Replacements in an antibody Fv against a DUF2750 protein

The target is a DUF2750 domain-containing protein from Nitrospinaceae: MSQEMDENQFQTLIKLDPGQRYRFAIQKFIETEEVWSLAEDQLWAVGQDPMGRQFLPIWPHPDLANRCRTNNWTGYHPRVITLKAWQERWISGIHSANKFISVFPVPKAGAVMVSPERMRRDLDAQMNLGNQ

The starting binder, with heavy (HC) and light (LC) chains each numbered sequentially: VH: EVQLQQSGPELVKPGASVKMSCKASGYTLTYAYMHWVKQKPGQGLEWIGYIIPGNGSTKYNEKFKGKATLTSDKSSSTAYMELSSLASEDSAVYYCARQEGENGFGYWGQGTLVTVSA VL: NIMMTQSPSSLAVSAGEKVTMSCKSSQSLLNNLSNLQGLAWYQQKPGQSPKLLIYWASYLESGVPDRFTGSGSGTDFTLTISSVQAEDLAVYYCHQDLRGPTFGGGTKLEIK

Predicted structure:
Amino acid sequence: MSQEMDENQFQTLIKLDPGQRYRFAIQKFIETEEVWSLAEDQLWAVGQDPMGRQFLPIWPHPDLANRCRTNNWTGYHPRVITLKAWQERWISGIHSANKFISVFPVPKAGAVMVSPERMRRDLDAQMNLGNQ
Amino acid sequence: EVQLQQSGPELVKPGASVKMSCKASGYTLTYAYMHWVKQKPGQGLEWIGYIIPGNGSTKYNEKFKGKATLTSDKSSSTAYMELSSLASEDSAVYYCARQEGENGFGYWGQGTLVTVSA
Amino acid sequence: NIMMTQSPSSLAVSAGEKVTMSCKSSQSLLNNLSNLQGLAWYQQKPGQSPKLLIYWASYLESGVPDRFTGSGSGTDFTLTISSVQAEDLAVYYCHQDLRGPTFGGGTKLEIK
Repeated sequence: MSQEMDENQFQTLIKLDPGQRYRFAIQKFIETEEVWSLAEDQLWAVGQDPMGRQFLPIWPHPDLANRCRTNNWTGYHPRVITLKAWQERWISGIHSANKFISVFPVPKAGAVMVSPERMRRDLDAQMNLGNQ
Repeated sequence: EVQLQQSGPELVKPGASVKMSCKASGYTLTYAYMHWVKQKPGQGLEWIGYIIPGNGSTKYNEKFKGKATLTSDKSSSTAYMELSSLASEDSAVYYCARQEGENGFGYWGQGTLVTVSA
Repeated sequence: NIMMTQSPSSLAVSAGEKVTMSCKSSQSLLNNLSNLQGLAWYQQKPGQSPKLLIYWASYLESGVPDRFTGSGSGTDFTLTISSVQAEDLAVYYCHQDLRGPTFGGGTKLEIK
């Protein structure tokens, strides 16, 4: 379930550091069972960092993704991937394509970039959250 | 469950315009895609374009640029298509179809018949 | 534009027979990030709206009988109905939504 994000919520979230945004996003992906990215039809946004690593950007909310439609991504739009599809097919597909995942990028700021395998472990750990 | 209800049939003269509606009921995602599809009698399906109510963005099949205009009213969950400068080749059934993610077009309206006659 | 070509344009079979129909795209429909094929199949019975049967080339939509099977990859795809029933009388359309959605011309299935 997604609801419109007001400006106060947006400003609060973008002030988090990359690690805080990563943890927030992981919790939201599990809570909503939704992973948001940007696409033009079924061609999905792929970024490249200064070291040449290619990545898929993802967000915990479509309004966050929508605000990142800048530069080469102005023709792209928020599109959801169910958490089920993400875990069953997308993580392995991104791995096979030798790409990384950028989690919760914001305008003019860095984001945690993880391998698909690391993200799978982090999702599993959070879903199995213990008191340990 | 999403259901799509389209406006009723239209009988119009050549050169006129027509605006039809597609109202979604039930739960819908903020950034779902509303597609429009043309089908002339006895013929196949032709994609016209889509609108994303969440940000108002549109994309059109090149064949329909200048012919079709897509708009939406998010508060009423209604999408609209206006067809301009109608001619006999525009006589068809027009469907709206909703896509709520990476899957196919899972929900279809019943169609709006447009008949252009002198 | 990705062109979609279906064959045959029509066919007629007896109830209980197996049917296959072909869909070919002018470009690969593989999604680079998910290894999914951007190919769907729709059924349109006389006087009705299209209905989604198969998405991602081979995944069955909820409520669709399992006598329907989608297969193929890249540019070549097949829809199979393992034992045709009278209610399967329809036109079947393949459809790509990888880039600028397009439909194939359809295959009309008649039951003798």

Nothing was tested in the laboratory; all structures and binding effects are predictions.

Q: HC Glu100, in CDR-H3, grazes target Val80. Is tyrosine in its place predicted to enhance binding?

A: No, binding is about unaltered. Tyrosine hydrogen-bonds to target Glu34 and packs against Val80, but losses at target Gln42, Leu56 and Arg89 may offset this. The starting binder remains the working design, and replacements are discarded unless stated otherwise.

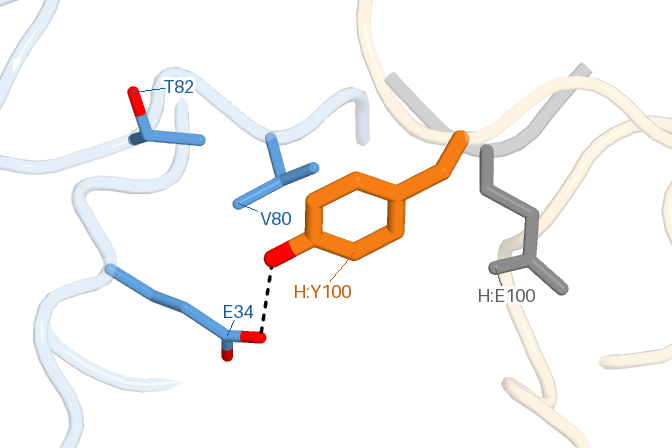
Tyrosine (orange) in place of HC Glu100 (gray), with target Glu34, Val80 and Thr82 (blue). Dashes in these pictures mark polar contacts in a single prediction; the text follows the consensus of the predictions, so the two can differ.

Q: HC Ile52, in CDR-H2, rests against target His77. What is the expected effect of threonine in its place?

A: Binding is expected to diminish greatly. The complex cannot be placed reliably, so any explanation is tentative: smaller, polar threonine may cover the histidine ring poorly.

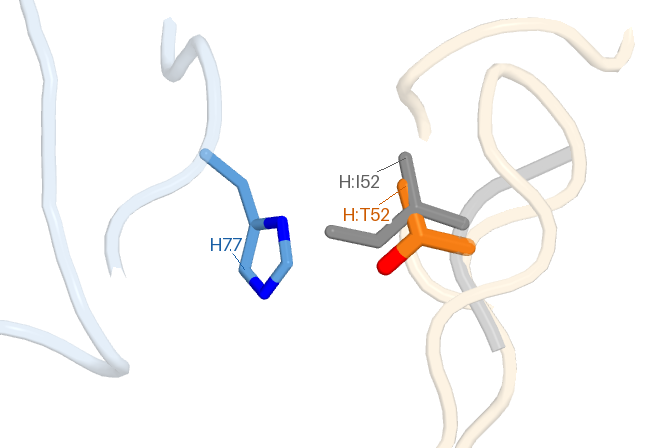
Threonine in place of HC Ile52, with target His77.

Q: HC Tyr50 brushes target Asp41 and His77, while LC Asp97, in CDR-L3, holds target Gln42 through packing and hydrogen bonds. With leucine in place of Tyr50 and glycine in place of Asp97, is predicted binding stronger or weaker?

A: Far weaker, with no dependable binding geometry. Glycine removes a polar side chain and may loosen the loop, but either replacement could be responsible.

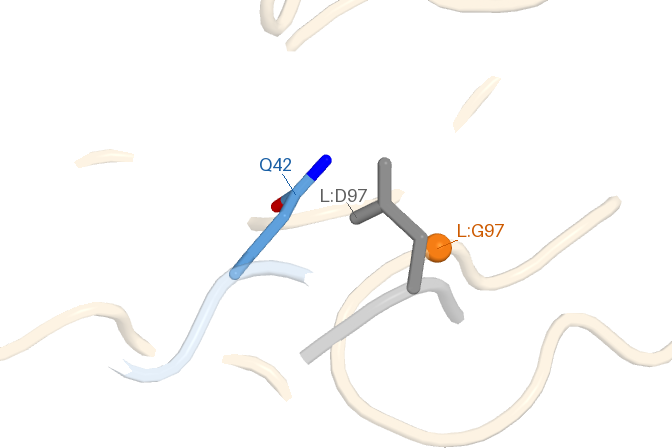
Glycine in place of LC Asp97, with target Gln42.

Q: HC Ser57, in CDR-H2, lightly touches target Arg69 and His77. With glutamate in its place, is the binder modelled to hold more tightly or more loosely?

A: More loosely. Glutamate forms a salt bridge with Arg69 and packs against His77, but HC Asn55 loses its hydrogen bond to target Asn66, and packing on target Trp36 and Asp41 recedes. The new charge pair apparently cannot repay that disturbance.

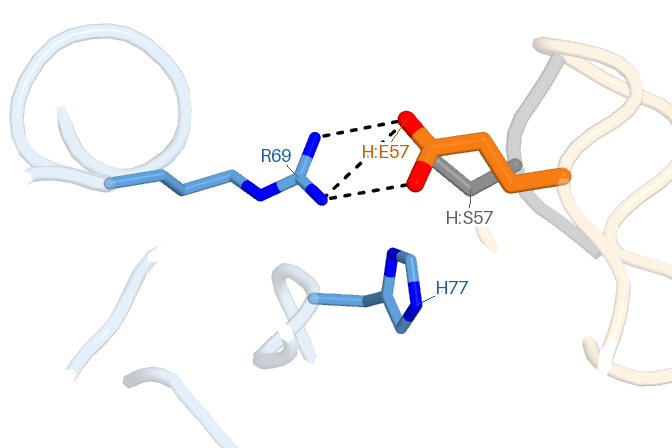
Glutamate in place of HC Ser57, with target Arg69 and His77.

Q: HC Tyr31, in CDR-H1, lies against target Trp36, Pro62, Asn66 and Pro78 and hydrogen-bonds to Asp63. LC Pro101 skims target Asp41. What is the predicted consequence of phenylalanine in place of Tyr31 with arginine in place of Pro101?

A: A steep decline. Phenylalanine loses the Asp63 bond and Trp36 contact. Arginine pairs with Asp41 but approaches the likewise positive target Arg79, which loses its bond to HC Gln99. The missing hydroxyl and charge repulsion are both plausible causes.

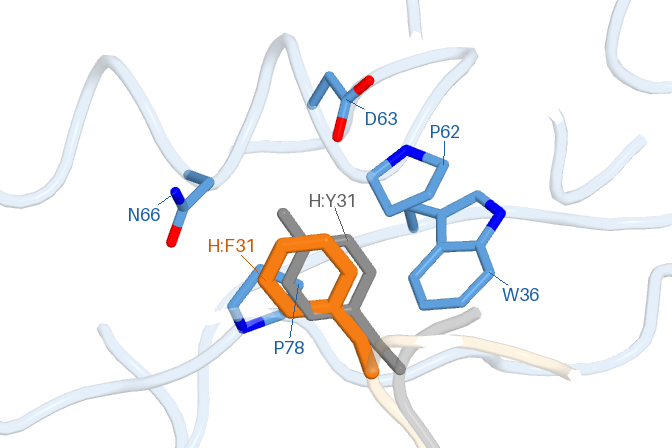
Phenylalanine in place of HC Tyr31, with target Trp36, Pro62, Asp63, Asn66 and Pro78.

Q: Neither HC Phe105 nor LC Gly38 steadily contacts the target. Are leucine in place of Phe105 and tyrosine in place of Gly38 predicted to enhance binding?

A: Yes, and both enter the working design. Tyrosine packs against target Gln42, while leucine makes no lasting contact. HC Tyr50 gains a hydrogen bond to target Asp41 and LC Asn35 engages target Arg89, though some packing elsewhere disappears. The ring may fill empty space, but the pair shares the credit.

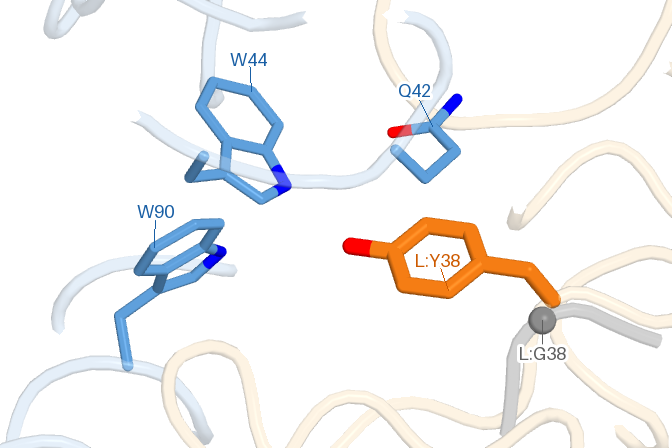
Tyrosine in place of LC Gly38, with target Gln42, Trp44 and Trp90.

Q: HC Asn103, in CDR-H3, has no stable target contact. What effect is expected from tyrosine in its place?

A: Binding is expected to diminish sharply. Tyrosine only grazes target Gln42 and Thr82, while HC Gln99 loses its bond to target Arg79 and LC Asn35 releases target Arg89. The bulk probably displaces neighboring loops.

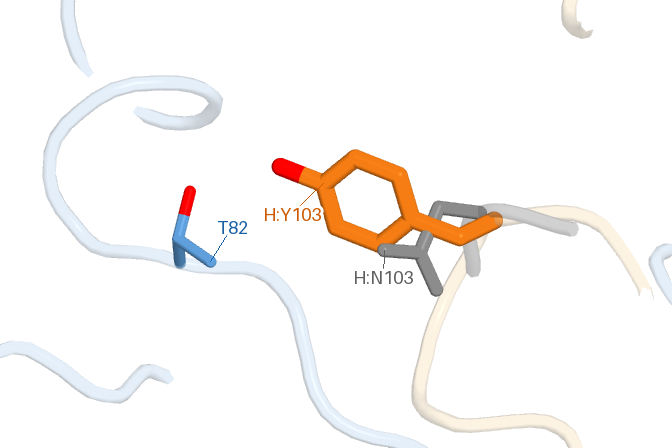
Tyrosine in place of HC Asn103, with target Thr82.

Q: HC Tyr50 hydrogen-bonds to target Asp41, and LC Asn31 to the backbone of target Gln42. Do phenylalanine in place of Tyr50 and tryptophan in place of Asn31 give a stronger or weaker predicted binder?

A: Much weaker. Tryptophan packs against target Leu43, Trp44 and Trp90, but both hydrogen bonds vanish, as does the salt bridge from HC Lys59 to target Glu40. Added hydrophobic contact seems a poor exchange for these polar links.

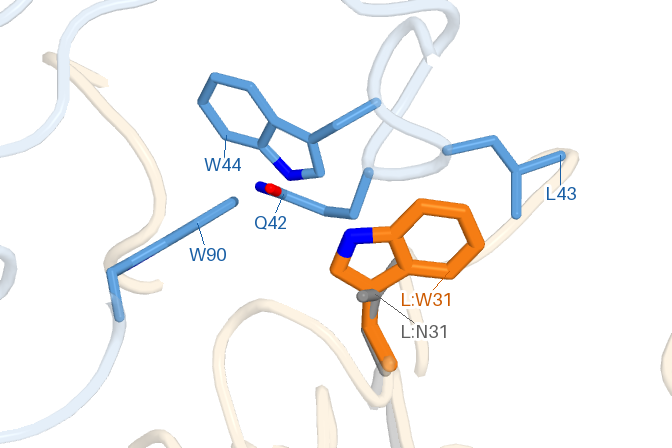
Tryptophan in place of LC Asn31, with target Gln42, Leu43, Trp44 and Trp90.

Q: HC Glu102 lies against target Trp44 and Trp90, hydrogen-bonding to the latter. LC Ser34 also touches Trp90. With phenylalanine in place of Glu102 and glutamate in place of Ser34, is modelled binding tighter or looser?

A: Far looser. Phenylalanine packs against target Val80 and Trp90 but cannot accept the hydrogen bond. The new glutamate bonds to Trp44 and, through backbone, to target Arg89. Losing Glu102's bond or burying a new charge could explain the result.

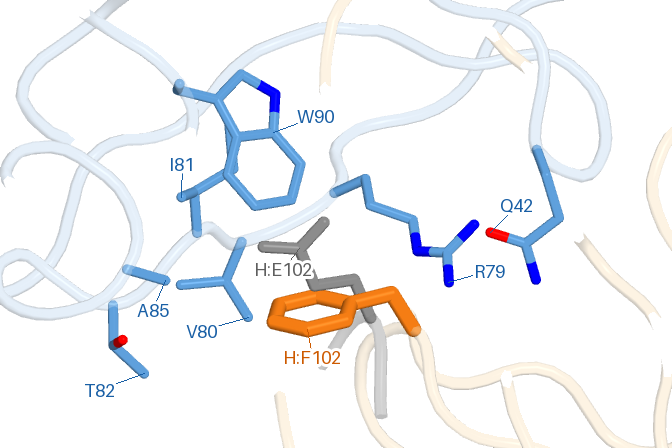
Phenylalanine in place of HC Glu102, with target Gln42, Arg79, Val80, Ile81 and Trp90.

Q: HC Lys59, in CDR-H2, forms salt bridges with target Glu40 and Asp41. What is the predicted consequence of histidine in its place?

A: Decline. Histidine offers just a hydrogen bond to Asp41. Shorter and mostly uncharged, it probably cannot satisfy this acidic pair.

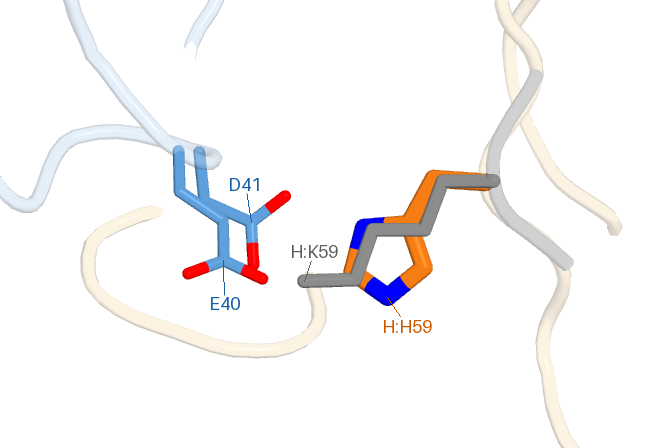
Histidine in place of HC Lys59, with target Glu40 and Asp41.

Q: HC Tyr33, in CDR-H1, packs against target Arg79. Is leucine in its place predicted to enhance binding?

A: No, it reduces binding. Leucine still touches Arg79, but HC Gln99 loses its bond there, and contacts with target His77 and Trp44 fall away. A flat aromatic ring likely supports the arginine and its neighbors better.

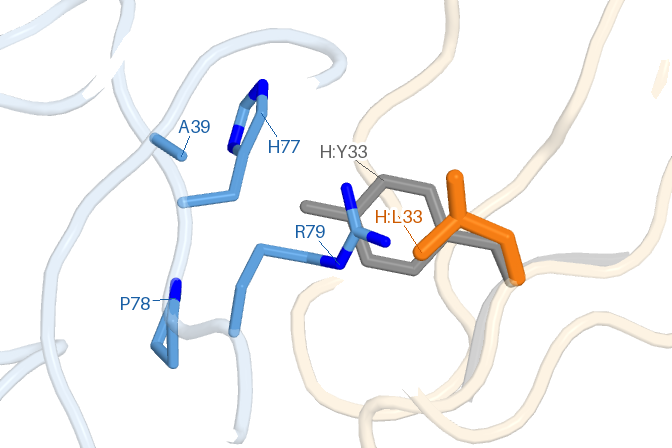
Leucine in place of HC Tyr33, with target Ala39, His77, Pro78 and Arg79.

Q: In CDR-H1, HC Thr28 makes no steady contact and HC Leu29 rests on target Met1. What is expected from glutamine in place of Thr28 with isoleucine in place of Leu29?

A: Binding is expected to diminish. Glutamine finds no partner, and isoleucine leaves Met1, merely brushing target Trp36 and Val80. Its different branching may fit less well, though glutamine could also matter.

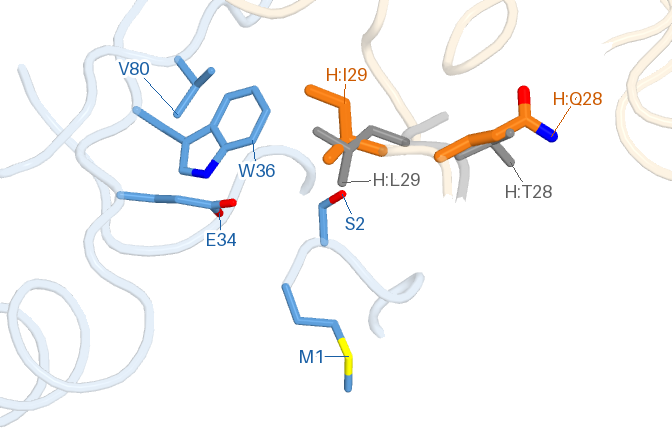
Glutamine in place of HC Thr28 and isoleucine in place of HC Leu29, with target Met1, Trp36 and Val80.

Q: LC Tyr59 hydrogen-bonds to target Arg89. LC Leu98 shares a backbone hydrogen bond with target Gln42 and packs against it and Leu43. With arginine in place of Tyr59 and glutamine in place of Leu98, is predicted binding stronger or weaker?

A: Neither; it is about on par. The side-chain contacts disappear but the backbone bond survives, suggesting that it matters more than they do.

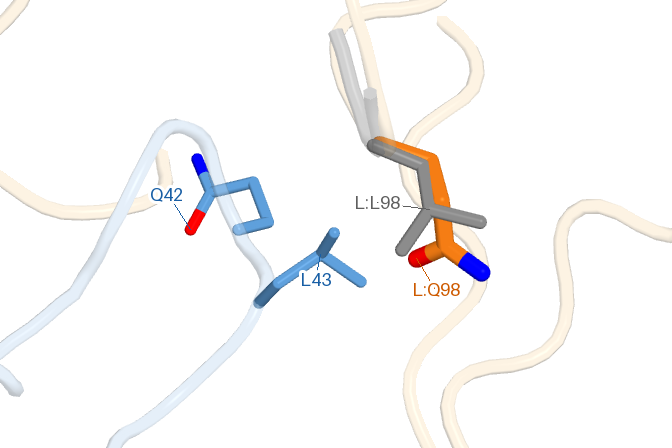
Glutamine in place of LC Leu98, with target Gln42 and Leu43.

Q: HC Glu100 grazes target Val80 in the working design, which now carries HC Leu105 and LC Tyr38. With tyrosine in place of Glu100, is modelled binding tighter or looser?

A: Tighter, and tyrosine joins the working design. It hydrogen-bonds to target Glu34 and packs against Met1, Glu34, Trp36 and Val80, although HC Tyr31 loses its bond to target Asp63. The same replacement was neutral in the first step, so the intervening pair may let the ring settle more fully.

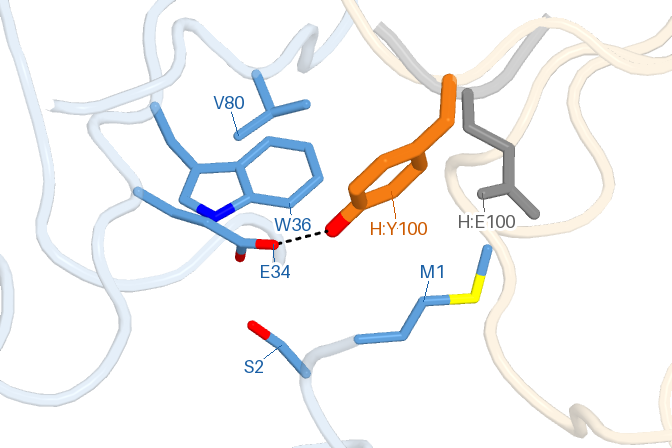
Tyrosine in place of HC Glu100, with target Met1, Ser2, Glu34, Trp36 and Val80.

Q: LC Asn35 has a backbone hydrogen bond with target Arg89. LC Leu98 has one with target Gln42 and packs against it and Leu43. What change is predicted for histidine in place of Asn35 with isoleucine in place of Leu98?

A: Negligible. Both backbone bonds persist and isoleucine still meets Leu43, which may explain the tolerance despite a few losses elsewhere.

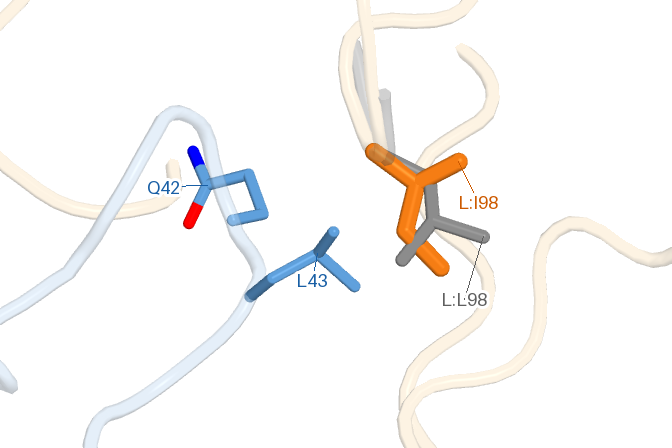
Isoleucine in place of LC Leu98, with target Gln42 and Leu43.

Q: LC Leu36, in CDR-L1, packs against target Arg89. Is alanine in its place predicted to enhance binding?

A: No, binding is essentially unaltered. Alanine still touches Arg89, which gains a salt bridge with HC Glu102, while HC Tyr100 loses some packing. These shifts may cancel.

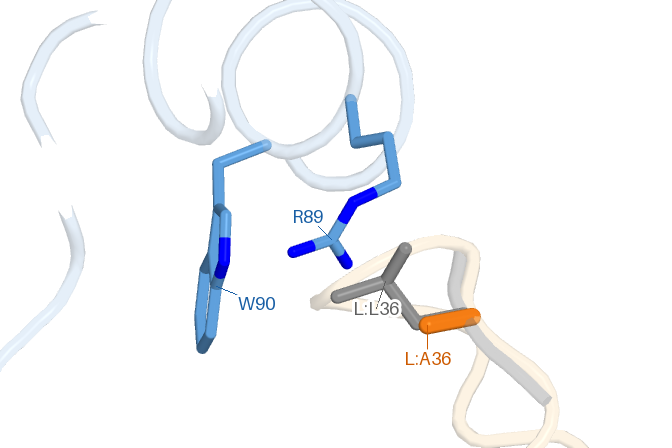
Alanine in place of LC Leu36, with target Arg89 and Trp90.

Q: HC Asn55 hydrogen-bonds to target Asn66 and His77, and LC Leu33 nestles against target Trp90, Ile94 and Lys99. What is expected from serine in place of Asn55 with tyrosine in place of Leu33?

A: Binding is expected to diminish. Tyrosine adds packing on target Trp44, Val46 and Leu56 and bonds to the backbone of Ala45 and Phe55. Serine loses both of asparagine's bonds, however, and HC Lys59 releases target Glu40. These losses may dominate, and tyrosine's effect alone is unknown.

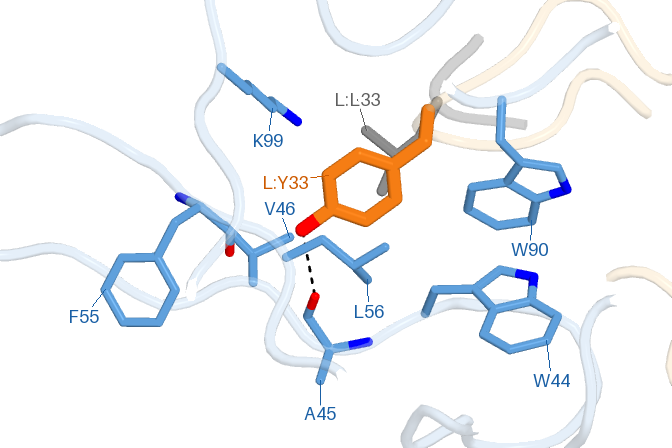
Tyrosine in place of LC Leu33, with target Trp44, Ala45, Val46, Phe55, Leu56, Trp90 and Lys99.

The best design has tyrosine in place of HC Glu100, leucine in place of HC Phe105 and tyrosine in place of LC Gly38. It is predicted to bind better than the start, with a confidently modelled interface: VH: EVQLQQSGPELVKPGASVKMSCKASGYTLTYAYMHWVKQKPGQGLEWIGYIIPGNGSTKYNEKFKGKATLTSDKSSSTAYMELSSLASEDSAVYYCARQYGENGLGYWGQGTLVTVSA VL: NIMMTQSPSSLAVSAGEKVTMSCKSSQSLLNNLSNLQYLAWYQQKPGQSPKLLIYWASYLESGVPDRFTGSGSGTDFTLTISSVQAEDLAVYYCHQDLRGPTFGGGTKLEIK

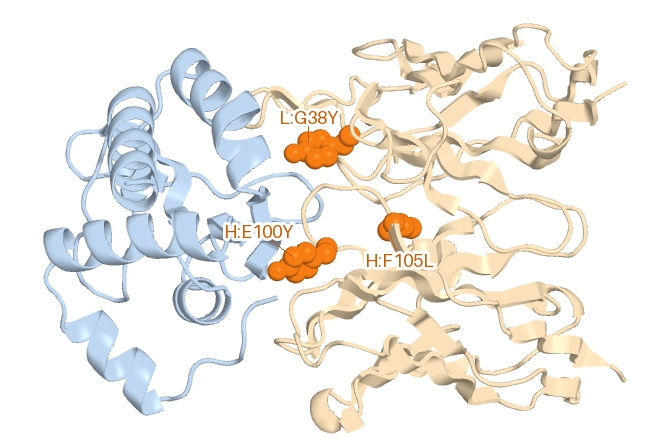
The final complex, with the target pale blue, the binder pale orange and replaced side chains as orange spheres.

Along the target's strands, the predictions favor hydrophobic HC Ile52 against His77, aromatic HC Tyr33 against Arg79 and, alongside HC Leu105 and LC Tyr38, HC Tyr100 against Glu34, Trp36 and Val80. At the target's Glu40–Gln42 loop, they favor a long, positive side chain at HC 59.

Evidence from paired replacements, which is less certain, supports keeping the hydrogen-bonding side chains of HC Tyr31, Tyr50, Asn55 and Glu102 and LC Asn31 and Asp97. LC 35, 36, 59 and 98 appear more tolerant. The predictions disfavor bulk at HC 103, glutamate at HC 57, possibly positive charge near target Arg79, and generally new contacts that cost established polar links.